The starting design is a 63-residue minibinder that lays its first helix against a mostly helical patch of EthD, an ethyl tert-butyl ether degradation protein from Mycobacteriales.

Target sequence: MFKAVALLARKSELTRGQFIEHYETIHVPLILRSFPQIKEYRRNFVDLTDSVRAPGVADPIFDVITEMWFEDRAGYEAMLAAHADPAIGGPVAADANLFLDMSKTLQFVVDEFTTTSELPNA

Starting design: GKSPEERQRIRNRLGFYYSMMLYAQIGELKLQNGGTADPDIVAALEERSEREFEEALEAALAQ

Structure prediction before any mutation:
């Protein structure tokens, strides 16, 4: 599997609740219809209540950590390239602009490592 | 020189950025004007986006 992460900020006029509702009820179905290359799609909405941080560390500028998995890099590249098609990119960008501060978008590929929790010498 | 794969990845990222910005601008224009946009303004936005995309792509590939 190939993985990408997006760090996304809500529009300043939205509450956290409004942001989550729009993302989950409107944007998610649109994204899944638009990009069949996405094999797994997770949204992790930041909750800073009782956060642990070093003194002086500022709040993150993003409100959600979105995770996307693809069969391979070609799937991810195809998803990016599909945005240039107005029939796909037009509706996606229009919806994104209703709830995201697109000036704060950061998206990148990660090397994902996982560990089993099995104990040695069971 | 950049490999064909690297050149395509650069194109994909720049294309993503300029397409998303263009379509967001057109969407905002329509929202402000009751669901429609002046076709001359839309055409101007499209032409600017295409020019800026091609310039950014040329610069990125020349590095």

At one end of the interface, the binder's Arg9, Asn12 and Arg13 gather around the target's Glu77, with both arginines also near the like charge of the target's Arg73. In the middle, binder residues Phe16, Met20 and Tyr23 cover a largely nonpolar stretch running from Leu80 to Ala93. At the other end, the binder's Ala24 rests on Asn97 and Met102, and its Glu28 hydrogen bonds to Asn97. The structures and binding effects described here all come from computation, so they are informed guesses rather than measurements.

## Candidate 1: Met20Phe

The predicted consequence of Met20Phe is weaker binding. The binder's Met20 nestles among the target's His83, Val92, Ala93 and Met102. Phenylalanine keeps those neighbours and reaches Ala96 too, but the binder's Ala24 loses touch with Met102. A rigid ring probably cannot follow this surface as a flexible methionine does, and the starting design remains the current lead.

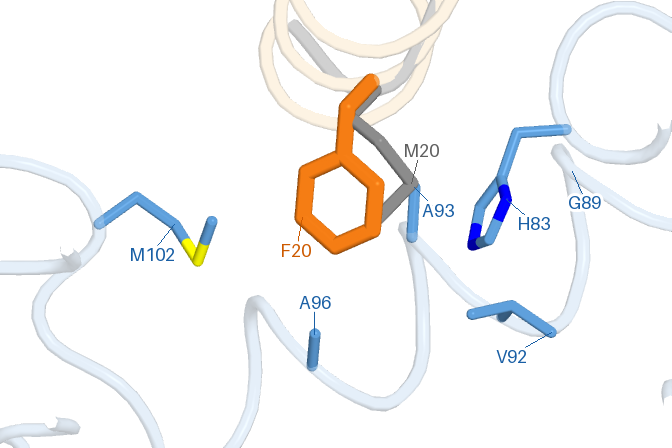
Met20Phe among the target's His83, Val92, Ala93, Ala96 and Met102, with the old side chain gray, the new one orange and target residues blue. Throughout, dashed lines are the polar contacts of just the one model drawn; only those that persist from model to model count as bonds in the text.

## Candidate 2: Asn12Lys

Think of Asn12Lys as a large downgrade to predicted binding. The binder's Asn12 hydrogen bonds to the target's Glu77, and on charge alone a lysine looks like a natural partner for that carboxylate. Yet it cannot be placed with any confidence. The long side chain may simply not fit where a short amide does, though the uncertain structure leaves this open.

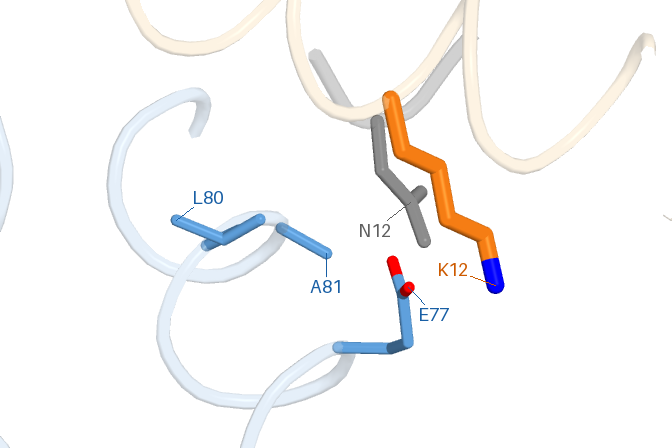
Asn12Lys beside the target's Glu77, Leu80 and Ala81.

## Candidate 3: Arg13His

For binding to the target, Arg13His is expected to be neutral. The binder's Arg13 forms a salt bridge with the target's Glu77 and leans on Leu80, but also sits near the positive Arg73. Histidine keeps the Leu80 contact and hydrogen bonds to Glu77, while the binder's Asn12 gains packing on Ala81 and hydrogen bonds to the backbone of Glu77 and Ala81. Gains and losses seem to cancel, and the lead keeps arginine.

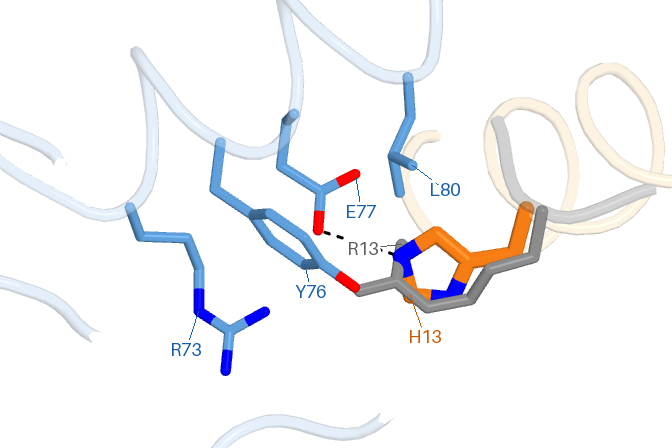
Arg13His with the target's Arg73, Tyr76, Glu77 and Leu80.

## Candidate 4: Phe16Leu

Predicted affinity after Phe16Leu stands far below that of the current lead. Leucine touches the same target residues as phenylalanine, Leu80 and His83, and the binder's Asn12 picks up Ala81. Further along the helix, however, both Met20 and Ala24 lose the target's Met102. I infer that the broad ring helps seat the whole helix in a way the smaller leucine cannot.

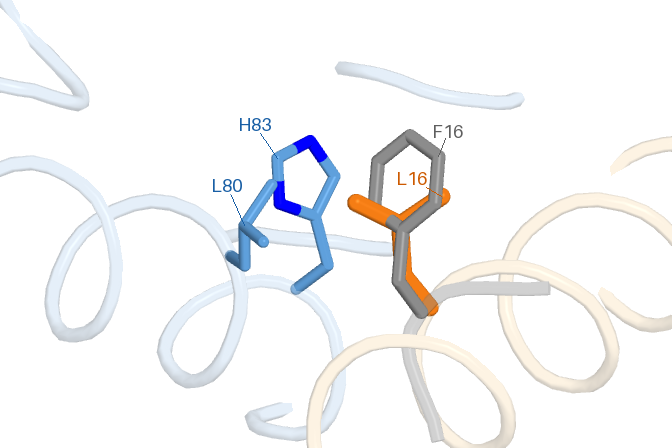
Phe16Leu against the target's Leu80 and His83.

## Candidate 5: Asn12His

Asn12His results in weaker predicted binding. Histidine preserves the hydrogen bond to the target's Glu77 and adds contact with Ala81, so the contacts alone do not explain the loss. Perhaps the ring is too bulky for a spot that accommodates asparagine comfortably.

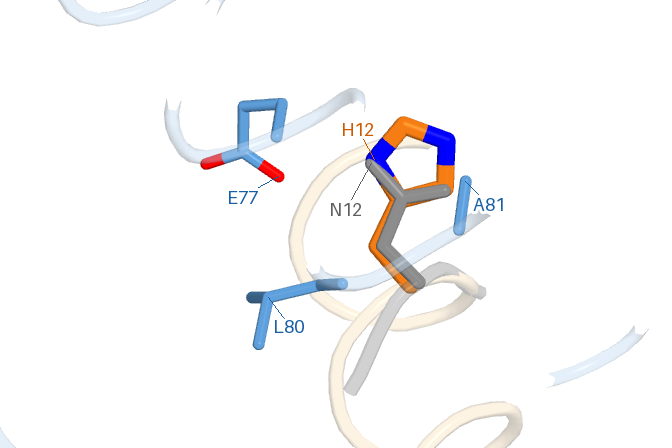
Asn12His next to the target's Glu77, Leu80 and Ala81.

## Candidate 6: Tyr23Lys

Think of Tyr23Lys as a major step down in computed binding. The binder's Tyr23 lies across the target's Pro86, Gly89, Gly90 and Ala93 and hydrogen bonds to the backbone of Ala84. With lysine, the prediction no longer settles on a reliable arrangement. Glycines leave the helix backbone exposed, making a shallow platform that probably suits a flat ring much better than a thin, charged chain.

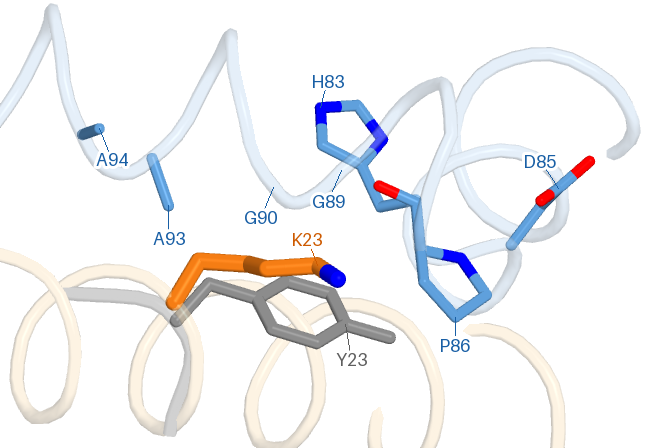
Tyr23Lys, laid onto the earlier design's pose, near the target's His83, Pro86, Gly89, Gly90 and Ala93.

## Candidate 7: Arg13Met

As far as predicted binding goes, Arg13Met is neutral. Methionine gives up the salt bridge to the target's Glu77, removes the like charge near Arg73 and only grazes Leu80. Meanwhile the binder's Asn12 settles against Leu80 and its Ser19 against His83. Together with the histidine result, this suggests that the salt bridge brings little net benefit, perhaps because nearby repulsion offsets it. The lead is unchanged.

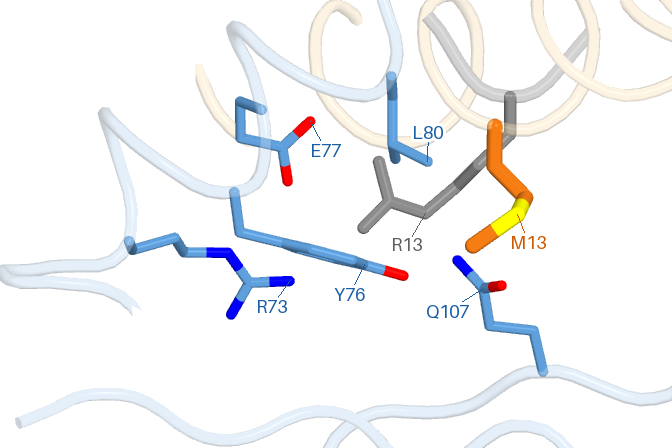
Arg13Met with the target's Arg73, Tyr76, Glu77, Leu80 and Gln107.

## Candidate 8: Ala24Pro

Ala24Pro puts the expected affinity below that of the current lead. The binder's Ala24 fits against the target's Asn97 and Met102, whereas proline keeps Asn97 but trades Met102 for Ala93. Proline also lacks the backbone NH that a helix uses for hydrogen bonding, so it may distort the very helix that carries the interface.

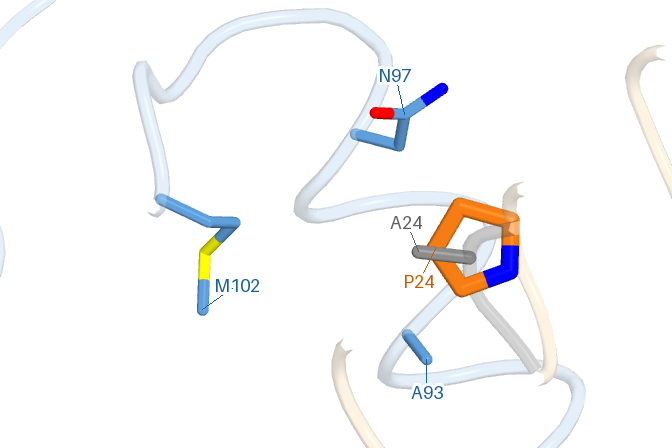
Ala24Pro facing the target's Ala93, Asn97 and Met102.

## Candidate 9: Tyr23Trp

The predicted consequence of Tyr23Trp is stronger binding. Tryptophan covers the same target platform of Pro86, Gly89, Gly90 and Ala93, and the hydrogen bond to the target backbone moves from Ala84 to His83. The larger indole presumably buries more of this flat surface while still offering a donor. This candidate becomes the current lead, and Trp23 is carried forward.

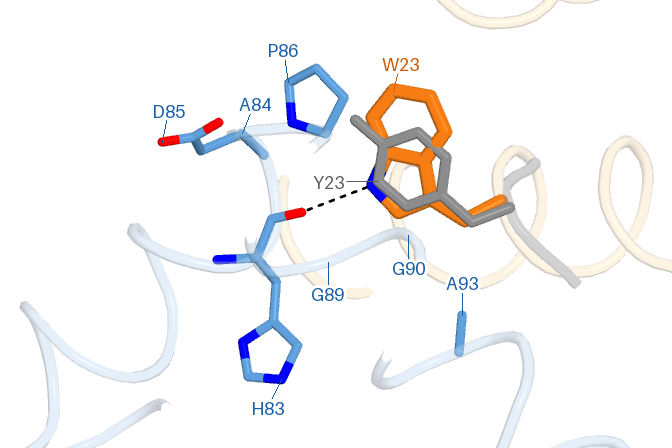
Tyr23Trp over the target's His83, Ala84, Pro86, Gly89, Gly90 and Ala93.

## Candidate 10: Leu31Met

Think of Leu31Met as a neutral mutation for predicted binding. The binder's Leu31 sits at the rim of the interface, just brushing the target's Leu98, and methionine does no more. Exchanging similar nonpolar side chains with so little contact seems to matter little, and the lead keeps leucine.

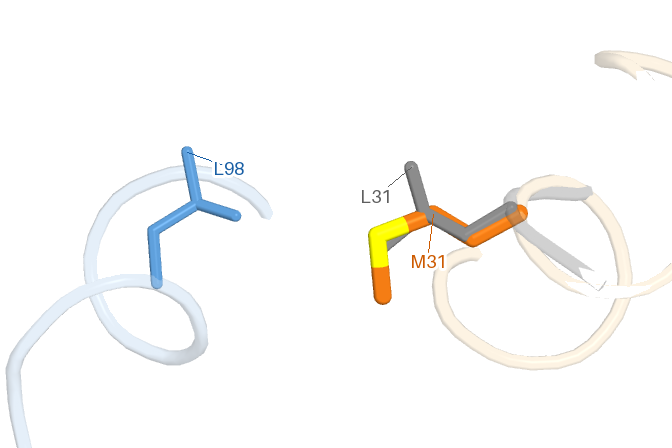
Leu31Met near the target's Leu98.

## Candidate 11: Met20Phe with Trp23 present

For binding to the target, Met20Phe on the current lead is predicted to be strongly detrimental. The ring again reaches the target's Ala96 and retains His83, Ala93 and Met102, but now loses Val92. The penalty is larger than it was beside tyrosine, possibly because Trp23, about one turn along the binder helix, leaves less room for another rigid ring to adjust.

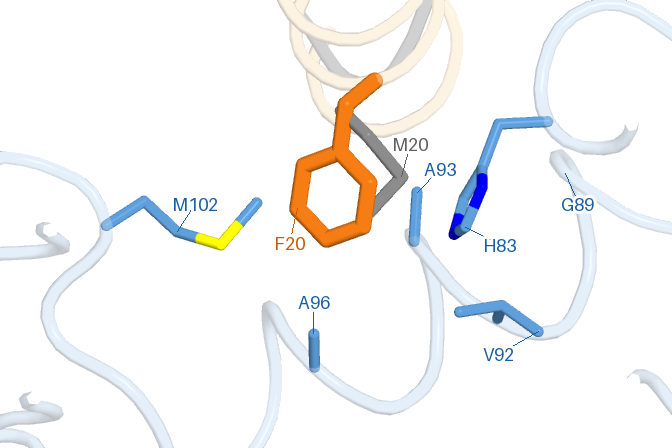
Met20Phe among the target's His83, Gly89, Val92, Ala93, Ala96 and Met102.

## Candidate 12: Asn12Asp

Computed affinity after Asn12Asp falls far below that of the current lead. Aspartate is nearly the same shape as asparagine, but it replaces the hydrogen bond to the target's Glu77 with a close approach between negative charges. Repulsion and the missing donor are the likely causes, and a new contact between the binder's Met21 and the target's Met102 does not compensate.

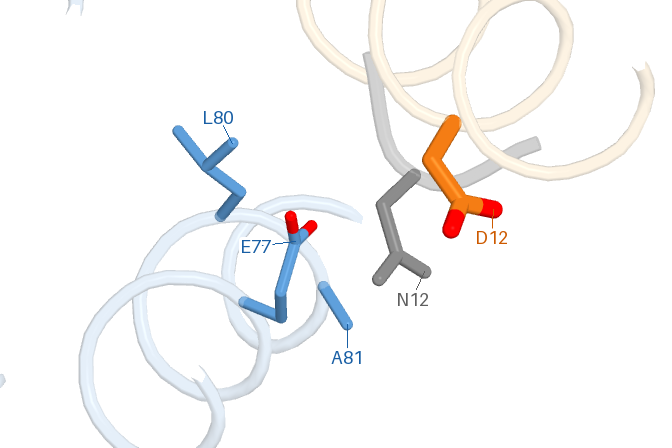
Asn12Asp beside the target's Glu77, Leu80 and Ala81.

## Candidate 13: Gly27Ala

Gly27Ala results in stronger predicted binding. The binder's Gly27 makes no consistent contact with the target, while the added methyl group meets the target's Ala94. It plausibly fills a small gap, and alanine also favors a helix more than glycine does, so both effects may contribute. The current lead now carries Tyr23Trp + Gly27Ala.

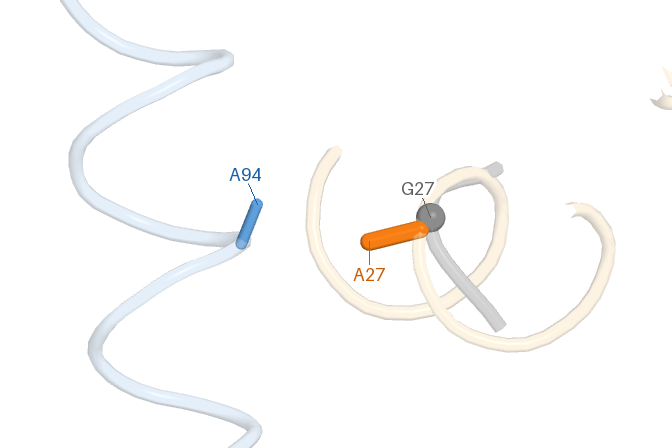
Gly27Ala opposite the target's Ala94.

## Candidate 14: Ala24Glu

Think of Ala24Glu as a downgrade to expected binding. Glutamate touches the target's Asn97 and Met102 just as alanine does, so no lost contact accounts for the drop. It may be costly to tuck a carboxylate against methionine without a new polar partner. Taken with the proline result, this points to a position that prefers something small, uncharged and comfortable in a helix.

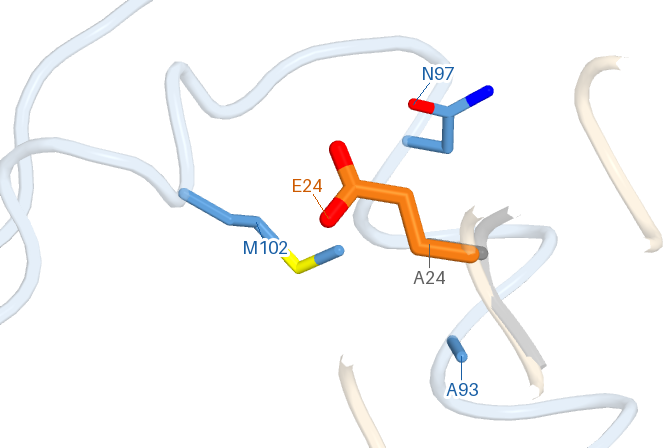
Ala24Glu facing the target's Ala93, Asn97 and Met102.

## Candidate 15: Trp23Gln

In the prediction, Trp23Gln is detrimental to binding. Glutamine still reaches the target's Gly90 and Ala93, but lets go of Pro86, Gly89 and the hydrogen bond to the His83 backbone. It has a donor of its own but nothing like the indole's broad face. As with lysine, a slender polar chain appears to be a poor substitute for an aromatic ring here.

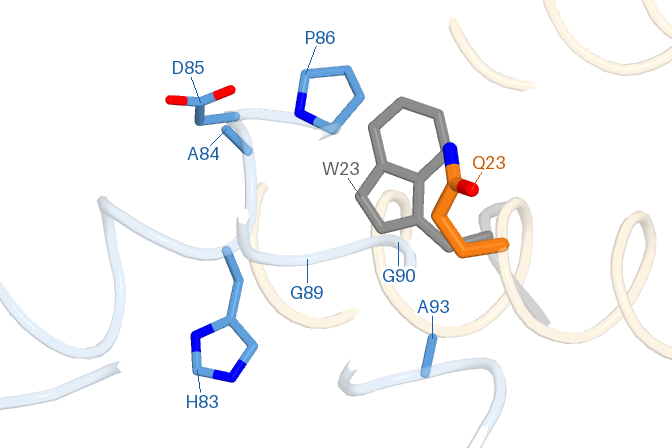
Trp23Gln over the target's His83, Pro86, Gly89, Gly90 and Ala93.

## Candidate 16: Asn12Tyr

Predicted affinity after Asn12Tyr stands below that of the current lead. Tyrosine lies against the target's Glu77 and Ala81 but gives up the hydrogen bond, while the binder's Ser19 gains contact with His83. The extra packing apparently does not cover the loss. Lysine, histidine, aspartate and tyrosine all fare worse than asparagine, which suggests that this position needs small size, neutrality and a donor together.

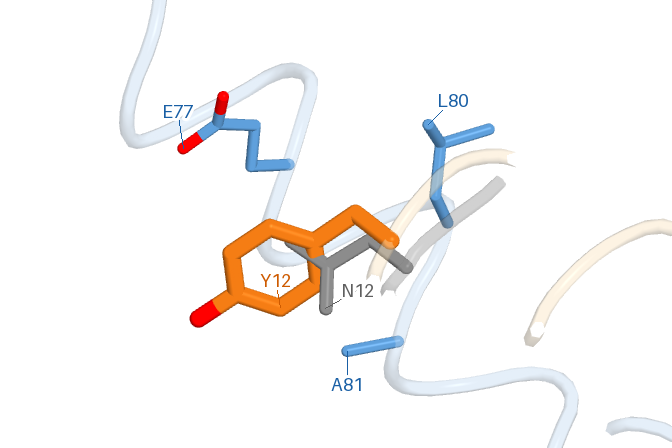
Asn12Tyr next to the target's Glu77, Leu80 and Ala81.

## Candidate 17: Leu31Met with Ala27 present

The consequence of Leu31Met on the current lead is essentially unchanged predicted binding. This time methionine makes fuller contact with the target's Leu98, which leucine only skims. Even so it brings no clear gain, perhaps because the spot is so peripheral, and the mutation is not carried forward.

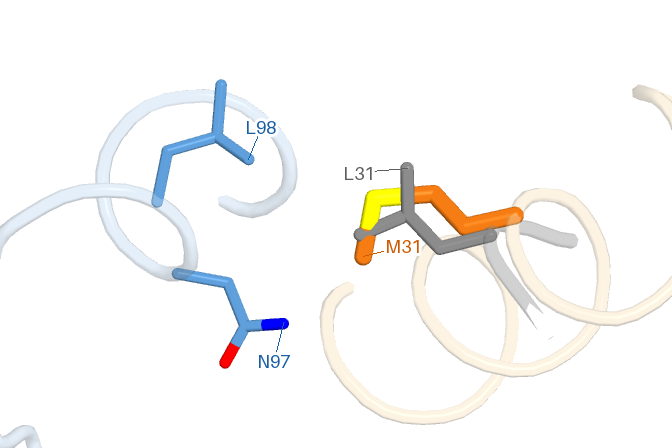
Leu31Met near the target's Asn97 and Leu98.

## The final design

The best design overall is the starting sequence with Tyr23Trp + Gly27Ala. It is predicted to bind far better than the start, and its interface is modelled with confidence.

Final design: GKSPEERQRIRNRLGFYYSMMLWAQIAELKLQNGGTADPDIVAALEERSEREFEEALEAALAQ

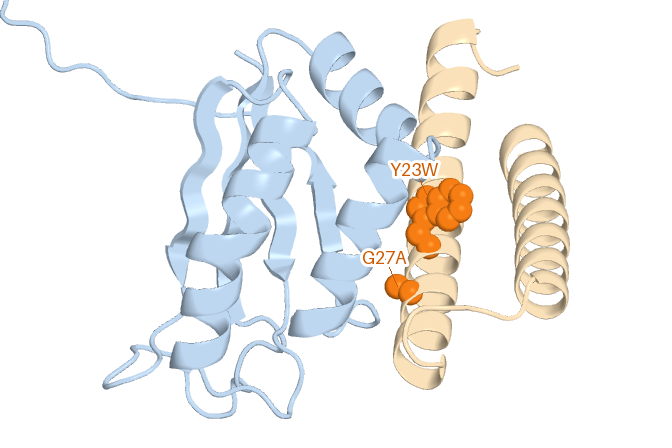
The whole final complex, with the target pale blue, the binder pale orange and the Tyr23Trp + Gly27Ala side chains as orange spheres.

## What this target wants

The predictions favor a helix whose nonpolar face follows the target's contours closely, with binder positions 16, 20 and 23 at the centre. Position 16 prefers phenylalanine to leucine against the target's Leu80 and His83. Position 20 prefers flexible methionine to phenylalanine among His83, Val92, Ala93 and Met102. Position 23 does best with a broad aromatic ring that can also hydrogen bond to the target backbone, and tryptophan is the best of those tried on the platform from Pro86 to Ala93.

Around that centre, the predictions favor small side chains: asparagine at binder position 12 for the target's Glu77, alanine at 24 against Asn97 and Met102, and alanine at 27 against Ala94. The binder's Arg9 and Glu28 keep their contacts at either end, but their importance is untested. Positions 13 and 31 tolerate the substitutions tried, and Arg13 is no longer among the final design's contacts.

The changes to avoid, on these predictions, are charge or bulk at binder position 12, slender polar chains at 23, and proline or glutamate at 24. An added contact is no guarantee of better predicted binding, and the mutations that help here keep the existing packing while extending it slightly.